Client: What is the target, and how does the starting design sit on it?

Consultant: The target is a protein-disulfide isomerase from the FCB group of bacteria, possibly a single domain: MKKWILLIVFLTISISAADDADKGTLTSIGQPVPEFSVVCIDDEECNIKQLRGKVVLINFFATWCAPCMAEMPELEKRIWRRYKNEDFVVISIGREHTTKQLKKFNKKKKFSFPIAADPDRKIYSLFAGQYIPRNYLIDKHGRIIYQSIGFDQDEFGVLIKTIENELK

The binder is a 73-residue miniprotein: MERYIEVRGERYRARRIEFEGKTYYAVAIENPERPNGVYIAVQDGETGKPRYFYADSPEESLREAVEAFLRQR

Predicted structure:
Amino acid sequence: MKKWILLIVFLTISISAADDADKGTLTSIGQPVPEFSVVCIDDEECNIKQLRGKVVLINFFATWCAPCMAEMPELEKRIWRRYKNEDFVVISIGREHTTKQLKKFNKKKKFSFPIAADPDRKIYSLFAGQYIPRNYLIDKHGRIIYQSIGFDQDEFGVLIKTIENELK
Amino acid sequence: MERYIEVRGERYRARRIEFEGKTYYAVAIENPERPNGVYIAVQDGETGKPRYFYADSPEESLREAVEAFLRQR
């Protein structure tokens, strides 16, 4: 009886030790990218470990997220179409969406970058607890070199510059 | 003293937020398609430049969400 009560109190105290991190962000610049596999809406499989040697942009979104919808045309025009033929890849991950929902979404939107489903937030939860859109830039060695929350034009320009520097 | 910010063609009364010696103006806009989620607009008080993100829960105050967002820079 008493032993179980002490364990419960100890566990609750130990859990709070992670509160120094940003409430929404679970990753730090310089760390290895969390490992995951995903199937894109074109039915191609992508494992993040297989992308070593490439710069990878991971973008987290949802179709009901207004700032995400403002960002994706910029991602298409200013990033994907510009760098898709270099050692560079985009993976846009729709959290809380099924593959079927994202196929229907992109039949109308016609974005050409890879889009993948994360219906239960398992992939997103490796990186963050809340807030979208999110961008993570992964260098050719698999380390996070840039991360962001939200969309604004100046920060999007910083992302583009960072990609350019990594591809030189 | 009261500032409005325009989001998607509509004007909203913004809350003034002080963070690390700088002034920001922010508004949370409810998303009718996703209960308990909010679209947040944050405007730099000096430049007027807007920044946008989506937060999953209204339990978090607008101030807390904006401060978390600003720390990510």

All structures and effects described here are computed predictions and may not reflect real binding.

Binder strand 6 forms the core, with Y52 and Y54 making backbone hydrogen bonds to target F151 and I132. Binder F53, A55, A65 and A68 surround target Y131, while the binder's loops reach target W64 and several charged residues.

Client: Does R34K/K49R gain or lose affinity?

Consultant: Neither, in the prediction, so the start remains the working design. Both loop changes preserve a positive charge. K34, like the arginine, lies against target W64 and pairs with E96. R49 gives up the salt bridge to target D154 at no evident net cost.

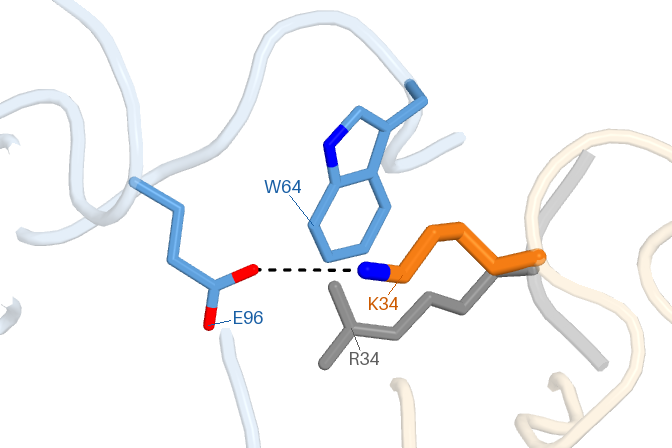
R34K beside target W64 and E96, with the old side chain gray, the new one orange and target residues blue. These views use one predicted model apiece and draw its polar contacts as dashes; the text goes by what most predictions agree on, which may be fewer bonds.

Client: A55L: keep or toss?

Consultant: Toss; predicted binding worsens. The strand 6 alanine rests against target Y131, and with leucine the binder has no reliable placement. There may be room only for a small side chain.

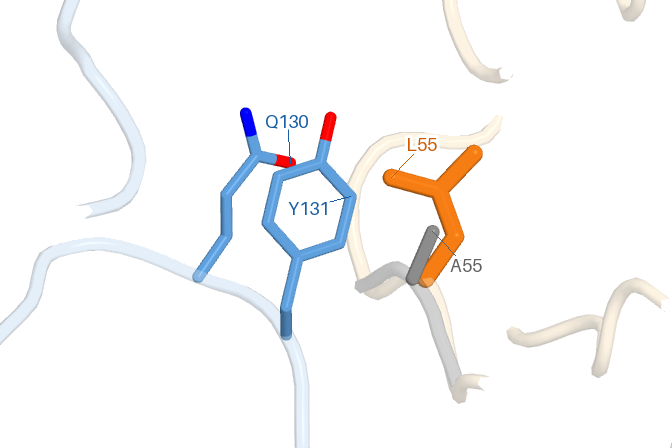
A55L with target Q130 and Y131.

Client: Suppose I say Y39L/K49I/E64D would impair recognition. True?

Consultant: True, as modelled. Y39, on strand 5, covers target A66 and P67, K49 pairs with target D154, and E64, in the helix, grazes target K23. The variant's position is uncertain. Losing a ring and a charge could matter, but the changes cannot be separated.

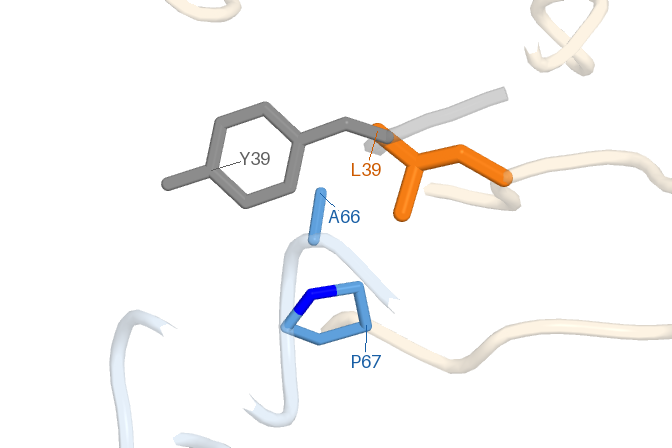
Y39L with target A66 and P67.

Client: Does affinity rise or fall with D56T/A65K?

Consultant: It is predicted to fall, with no clear docking position. Threonine cannot replace the salt bridge from loop residue D56 to target R95, and lysine may crowd target Y131 where the helix offered an alanine. Either could be responsible.

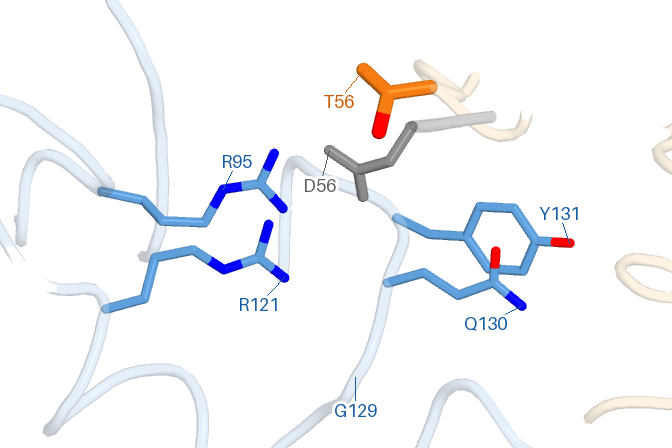
D56T with target R95, R121, Q130 and Y131.

Client: Should I keep E33I/R34I/K49Y?

Consultant: Toss it; predicted binding is far worse. E33 only brushes target W64, but R34 and K49 form salt bridges to target E96 and D154. No dependable arrangement emerges, perhaps because these loops lose their complementary charges.

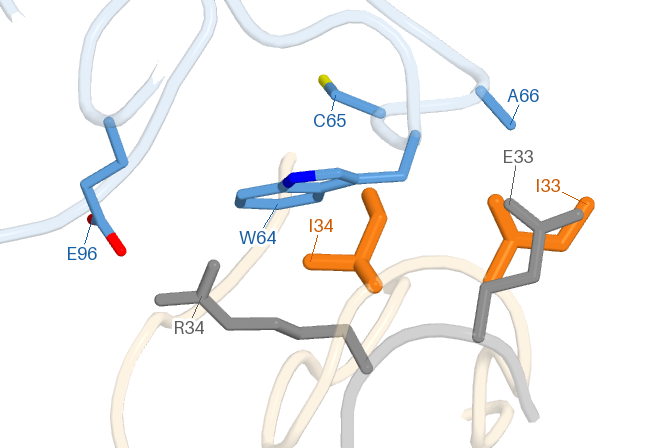
R34I and E33I, laid onto the earlier design's pose, with target W64, C65, A66 and E96.

Client: N31D/Y39L/D56Y would hurt recognition. Is that so?

Consultant: Yes, severely, by the prediction. The changes alter the loop residue that hydrogen-bonds to target W64's backbone, shrink the cover over target A66 and P67, and remove the charge facing target R95. With the binder's placement unresolved, I cannot divide the blame.

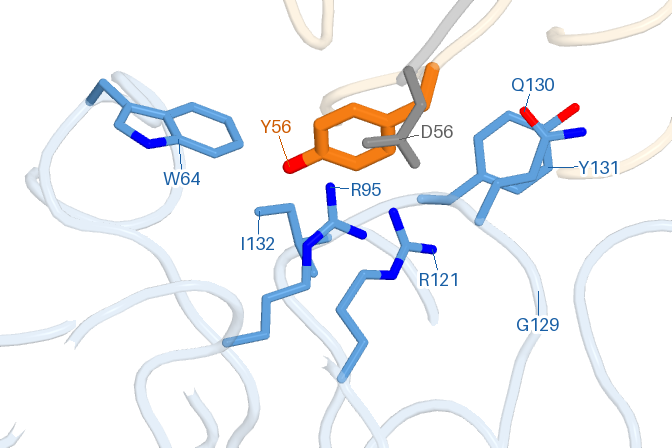
D56Y, laid onto the earlier design's pose, near target W64, R95, R121 and Y131.

Client: Is E64K a gain or a loss?

Consultant: Neither; expected affinity is about the same. The glutamate hardly reaches target K23 and the lysine finds no lasting partner, so this helix position seems peripheral. The working design is still the start.

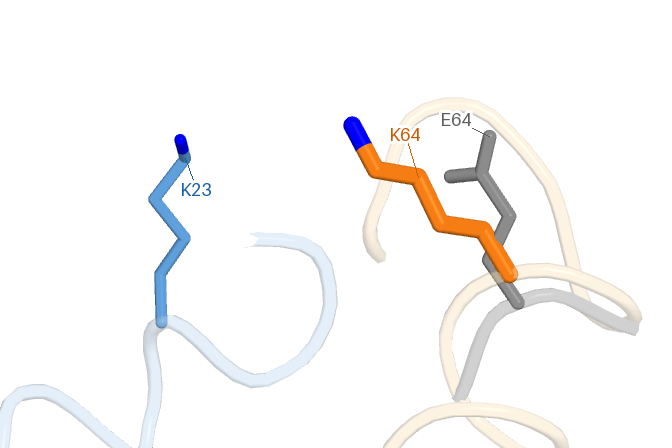
E64K with target K23.

Client: Keep or toss R34E/F53M/Y54L?

Consultant: Toss; modelled binding weakens. Position 34 now brings a negative charge toward target E96, and strand 6 loses the rings that met target Y131, W64 and I132. Any of these might explain why the binder cannot be placed with confidence.

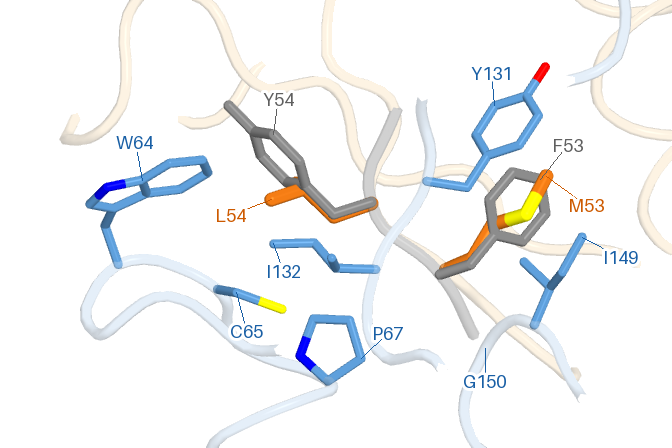
Y54L and F53M with target W64, P67, Y131 and I132.

Client: Would Y52M/E60L impair recognition?

Consultant: No, recognition is predicted to improve, and this becomes the working design. M52 retains the contact with target P67 and the backbone bond to F151. In the loop, L60 loses the glutamate's hydrogen bonds to target Q130 and Y131. The contacts do not explain the gain or show which change supplies it.

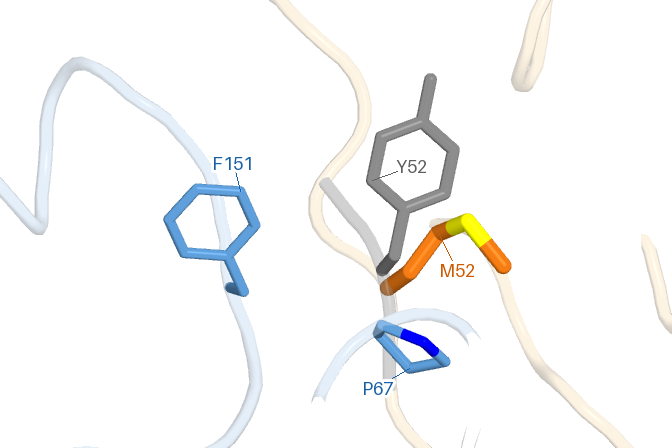
Y52M with target P67 and F151.

Client: Which way does affinity move with R8Y/Y39S/Q72W?

Consultant: Up, in the prediction, so all three carry forward. Loop residue R8 only skims target A66, whereas Y8 lies against A66 and A70 and hydrogen-bonds to A66's backbone. S39 sheds the tyrosine's packing but keeps a bond to that backbone. In the helix, W72 trades hydrogen bonds to target G24 and T25 for packing on K23, while still touching I149. The new rings may add buried surface, though no change is isolated.

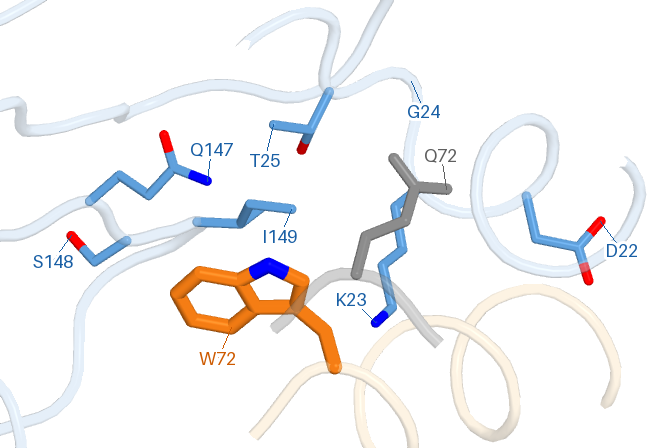
Q72W with target D22, K23, G24, T25 and I149.

Client: Is M52F one to keep?

Consultant: Toss it; computed binding worsens. Phenylalanine makes the same contacts with target P67 and F151, and binder D56 and S57 even pick up target Q130. That leaves the loss unexplained, though a rigid ring may fit less comfortably.

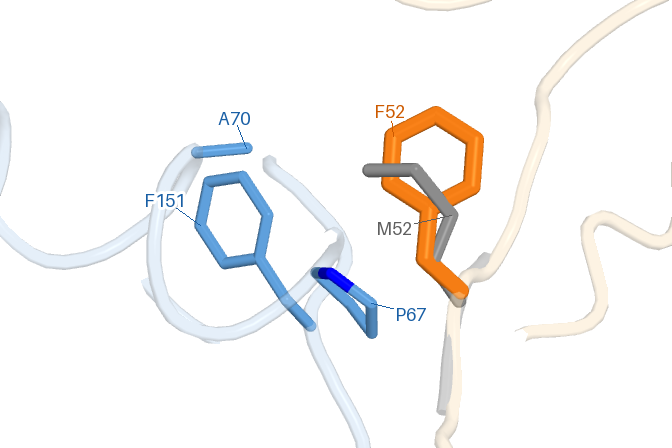
M52F with target P67, A70 and F151.

Client: True or false: M52V would impair recognition.

Consultant: False; predicted recognition improves greatly, and V52 joins the working design. It stops packing on target F151 but keeps the backbone bond and the P67 contact. Neighboring R51 now lies along target G150 and F151 and hydrogen-bonds to I149's backbone, although Y8 loses its bond to target A66 and W72 leaves I149. Valine is compact and favors strands, so it plausibly lets strand 6 settle closer.

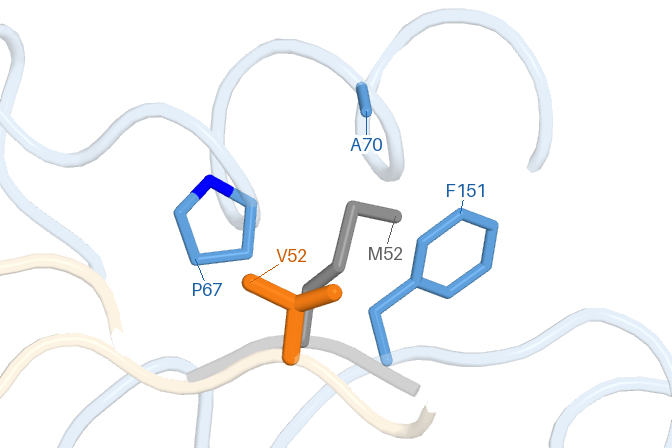
M52V with target P67, A70 and F151.

Client: Does N31Q/L60Y gain or lose affinity?

Consultant: It loses a great deal, as modelled. The longer Q31 misses the asparagine's hydrogen bond to target W64's backbone, and Y60 makes no stable contact where leucine grazed target Y131. Binder A65 and F69 also lose their hold on Y131, suggesting a wider shift that either change could cause.

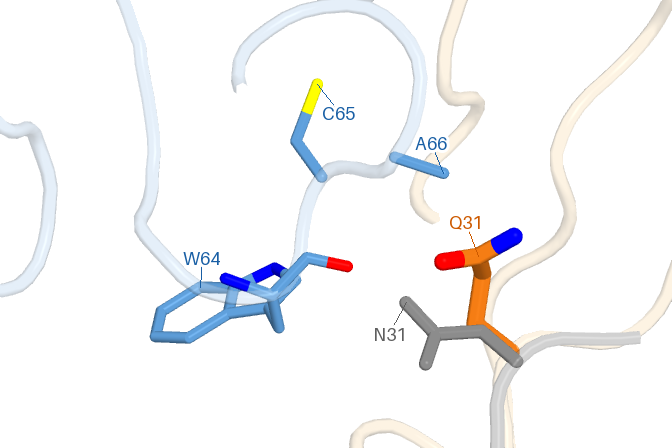
N31Q with target W64, C65 and A66.

Client: And F69Y, keep or toss?

Consultant: Toss; expected binding worsens. Both rings sit against target Y131 and I149. Binder R51 loses its salt bridge to target E155, though it gains a bond to G150's backbone. The added hydroxyl may disturb this hydrophobic patch, but the contacts give no clear cause.

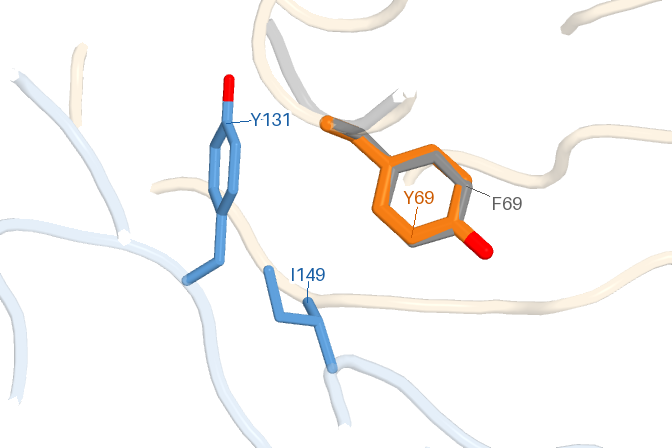
F69Y with target Y131 and I149.

Client: Is it true that R51L/F53H would harm recognition?

Consultant: True; the predicted loss is large, with no trustworthy placement. Leucine cannot reproduce R51's salt bridges to target D152 and E155 or its hydrogen bond to I149, and histidine offers target Y131 a smaller, more polar ring. Both may contribute.

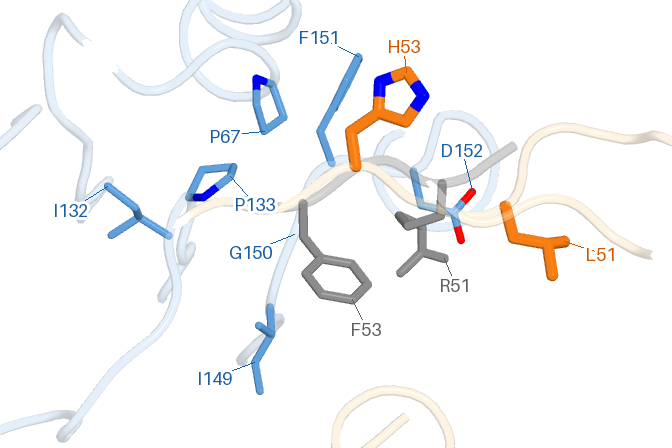
R51L and F53H with target I132, I149, G150, F151 and D152.

Client: Does affinity go up or down with D56N?

Consultant: Sharply down, in the prediction. D56 pairs with target R95 and R121, while the similarly sized but neutral asparagine holds neither. This single change points to the charge itself, and fits the earlier losses involving threonine and tyrosine.

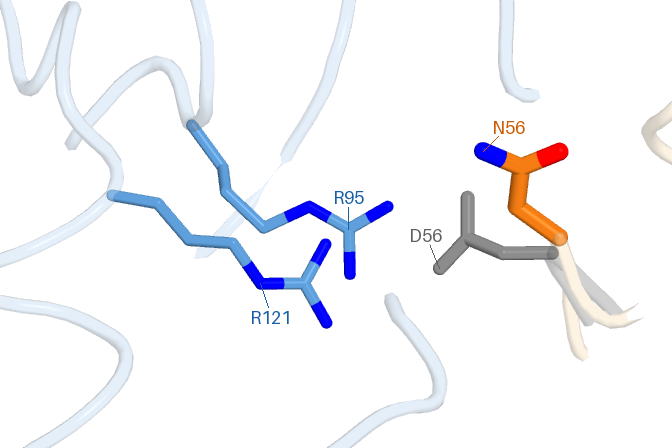
D56N with target R95 and R121.

Client: What about keeping F69M?

Consultant: Toss it; modelled binding is weaker. Methionine still reaches target I149 but loses Y131, and new packing there by binder A65 and A68 does not make up the difference. Taken with F69Y, this suggests a preference for a nonpolar ring.

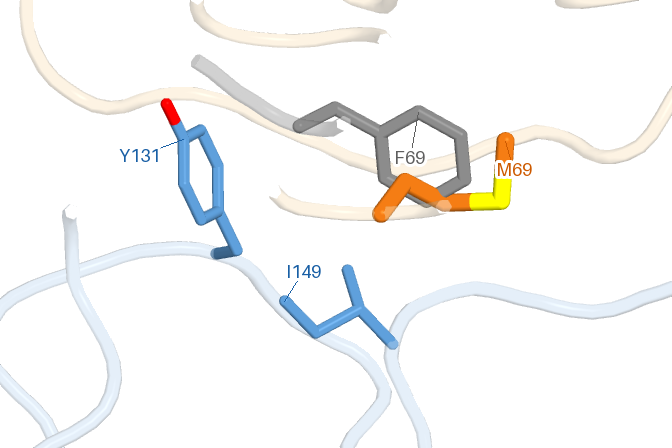
F69M with target Y131 and I149.

Client: Which design comes out best?

Consultant: The one carrying R8Y/Y39S/Y52V/E60L/Q72W, which has a confidently modelled interface and far better predicted binding than the start: MERYIEVYGERYRARRIEFEGKTYYAVAIENPERPNGVSIAVQDGETGKPRVFYADSPELSLREAVEAFLRWR

In it, W72 lies across target D22, K23, G24, Q130 and Y131, and Y8 touches target A70.

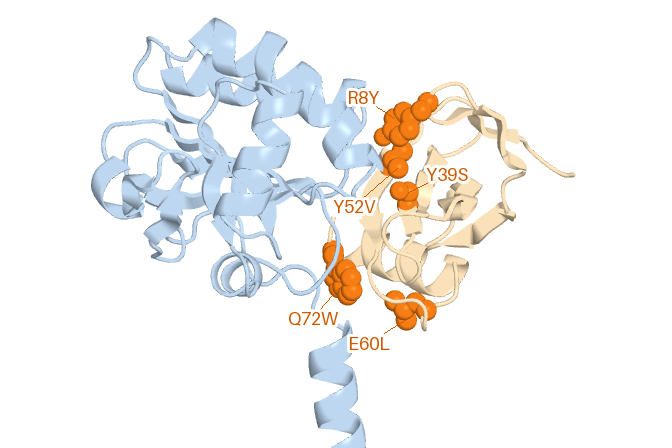
The final complex, with the target pale blue, the binder pale orange and side chains that differ from the start as orange spheres.

Client: So what does this target want from a binder?

Consultant: The predictions favor a strand whose backbone pairs with target F151 and I132, with a compact valine at binder position 52. They also favor a negative charge at 56 facing target R95 and R121, a small residue at 55 beside target Y131, and phenylalanine at 69 spanning target Y131 and I149.

The evidence is less direct where changes came together. There the predictions favor arginine at 51 for target D152 and E155, a positive charge at 34 for target E96, asparagine at 31 for target W64's backbone, and aromatic rings at 8, 53, 54 and 72. They argue against enlarging 55, neutralizing 56, putting phenylalanine at 52, or replacing F69 with tyrosine or methionine.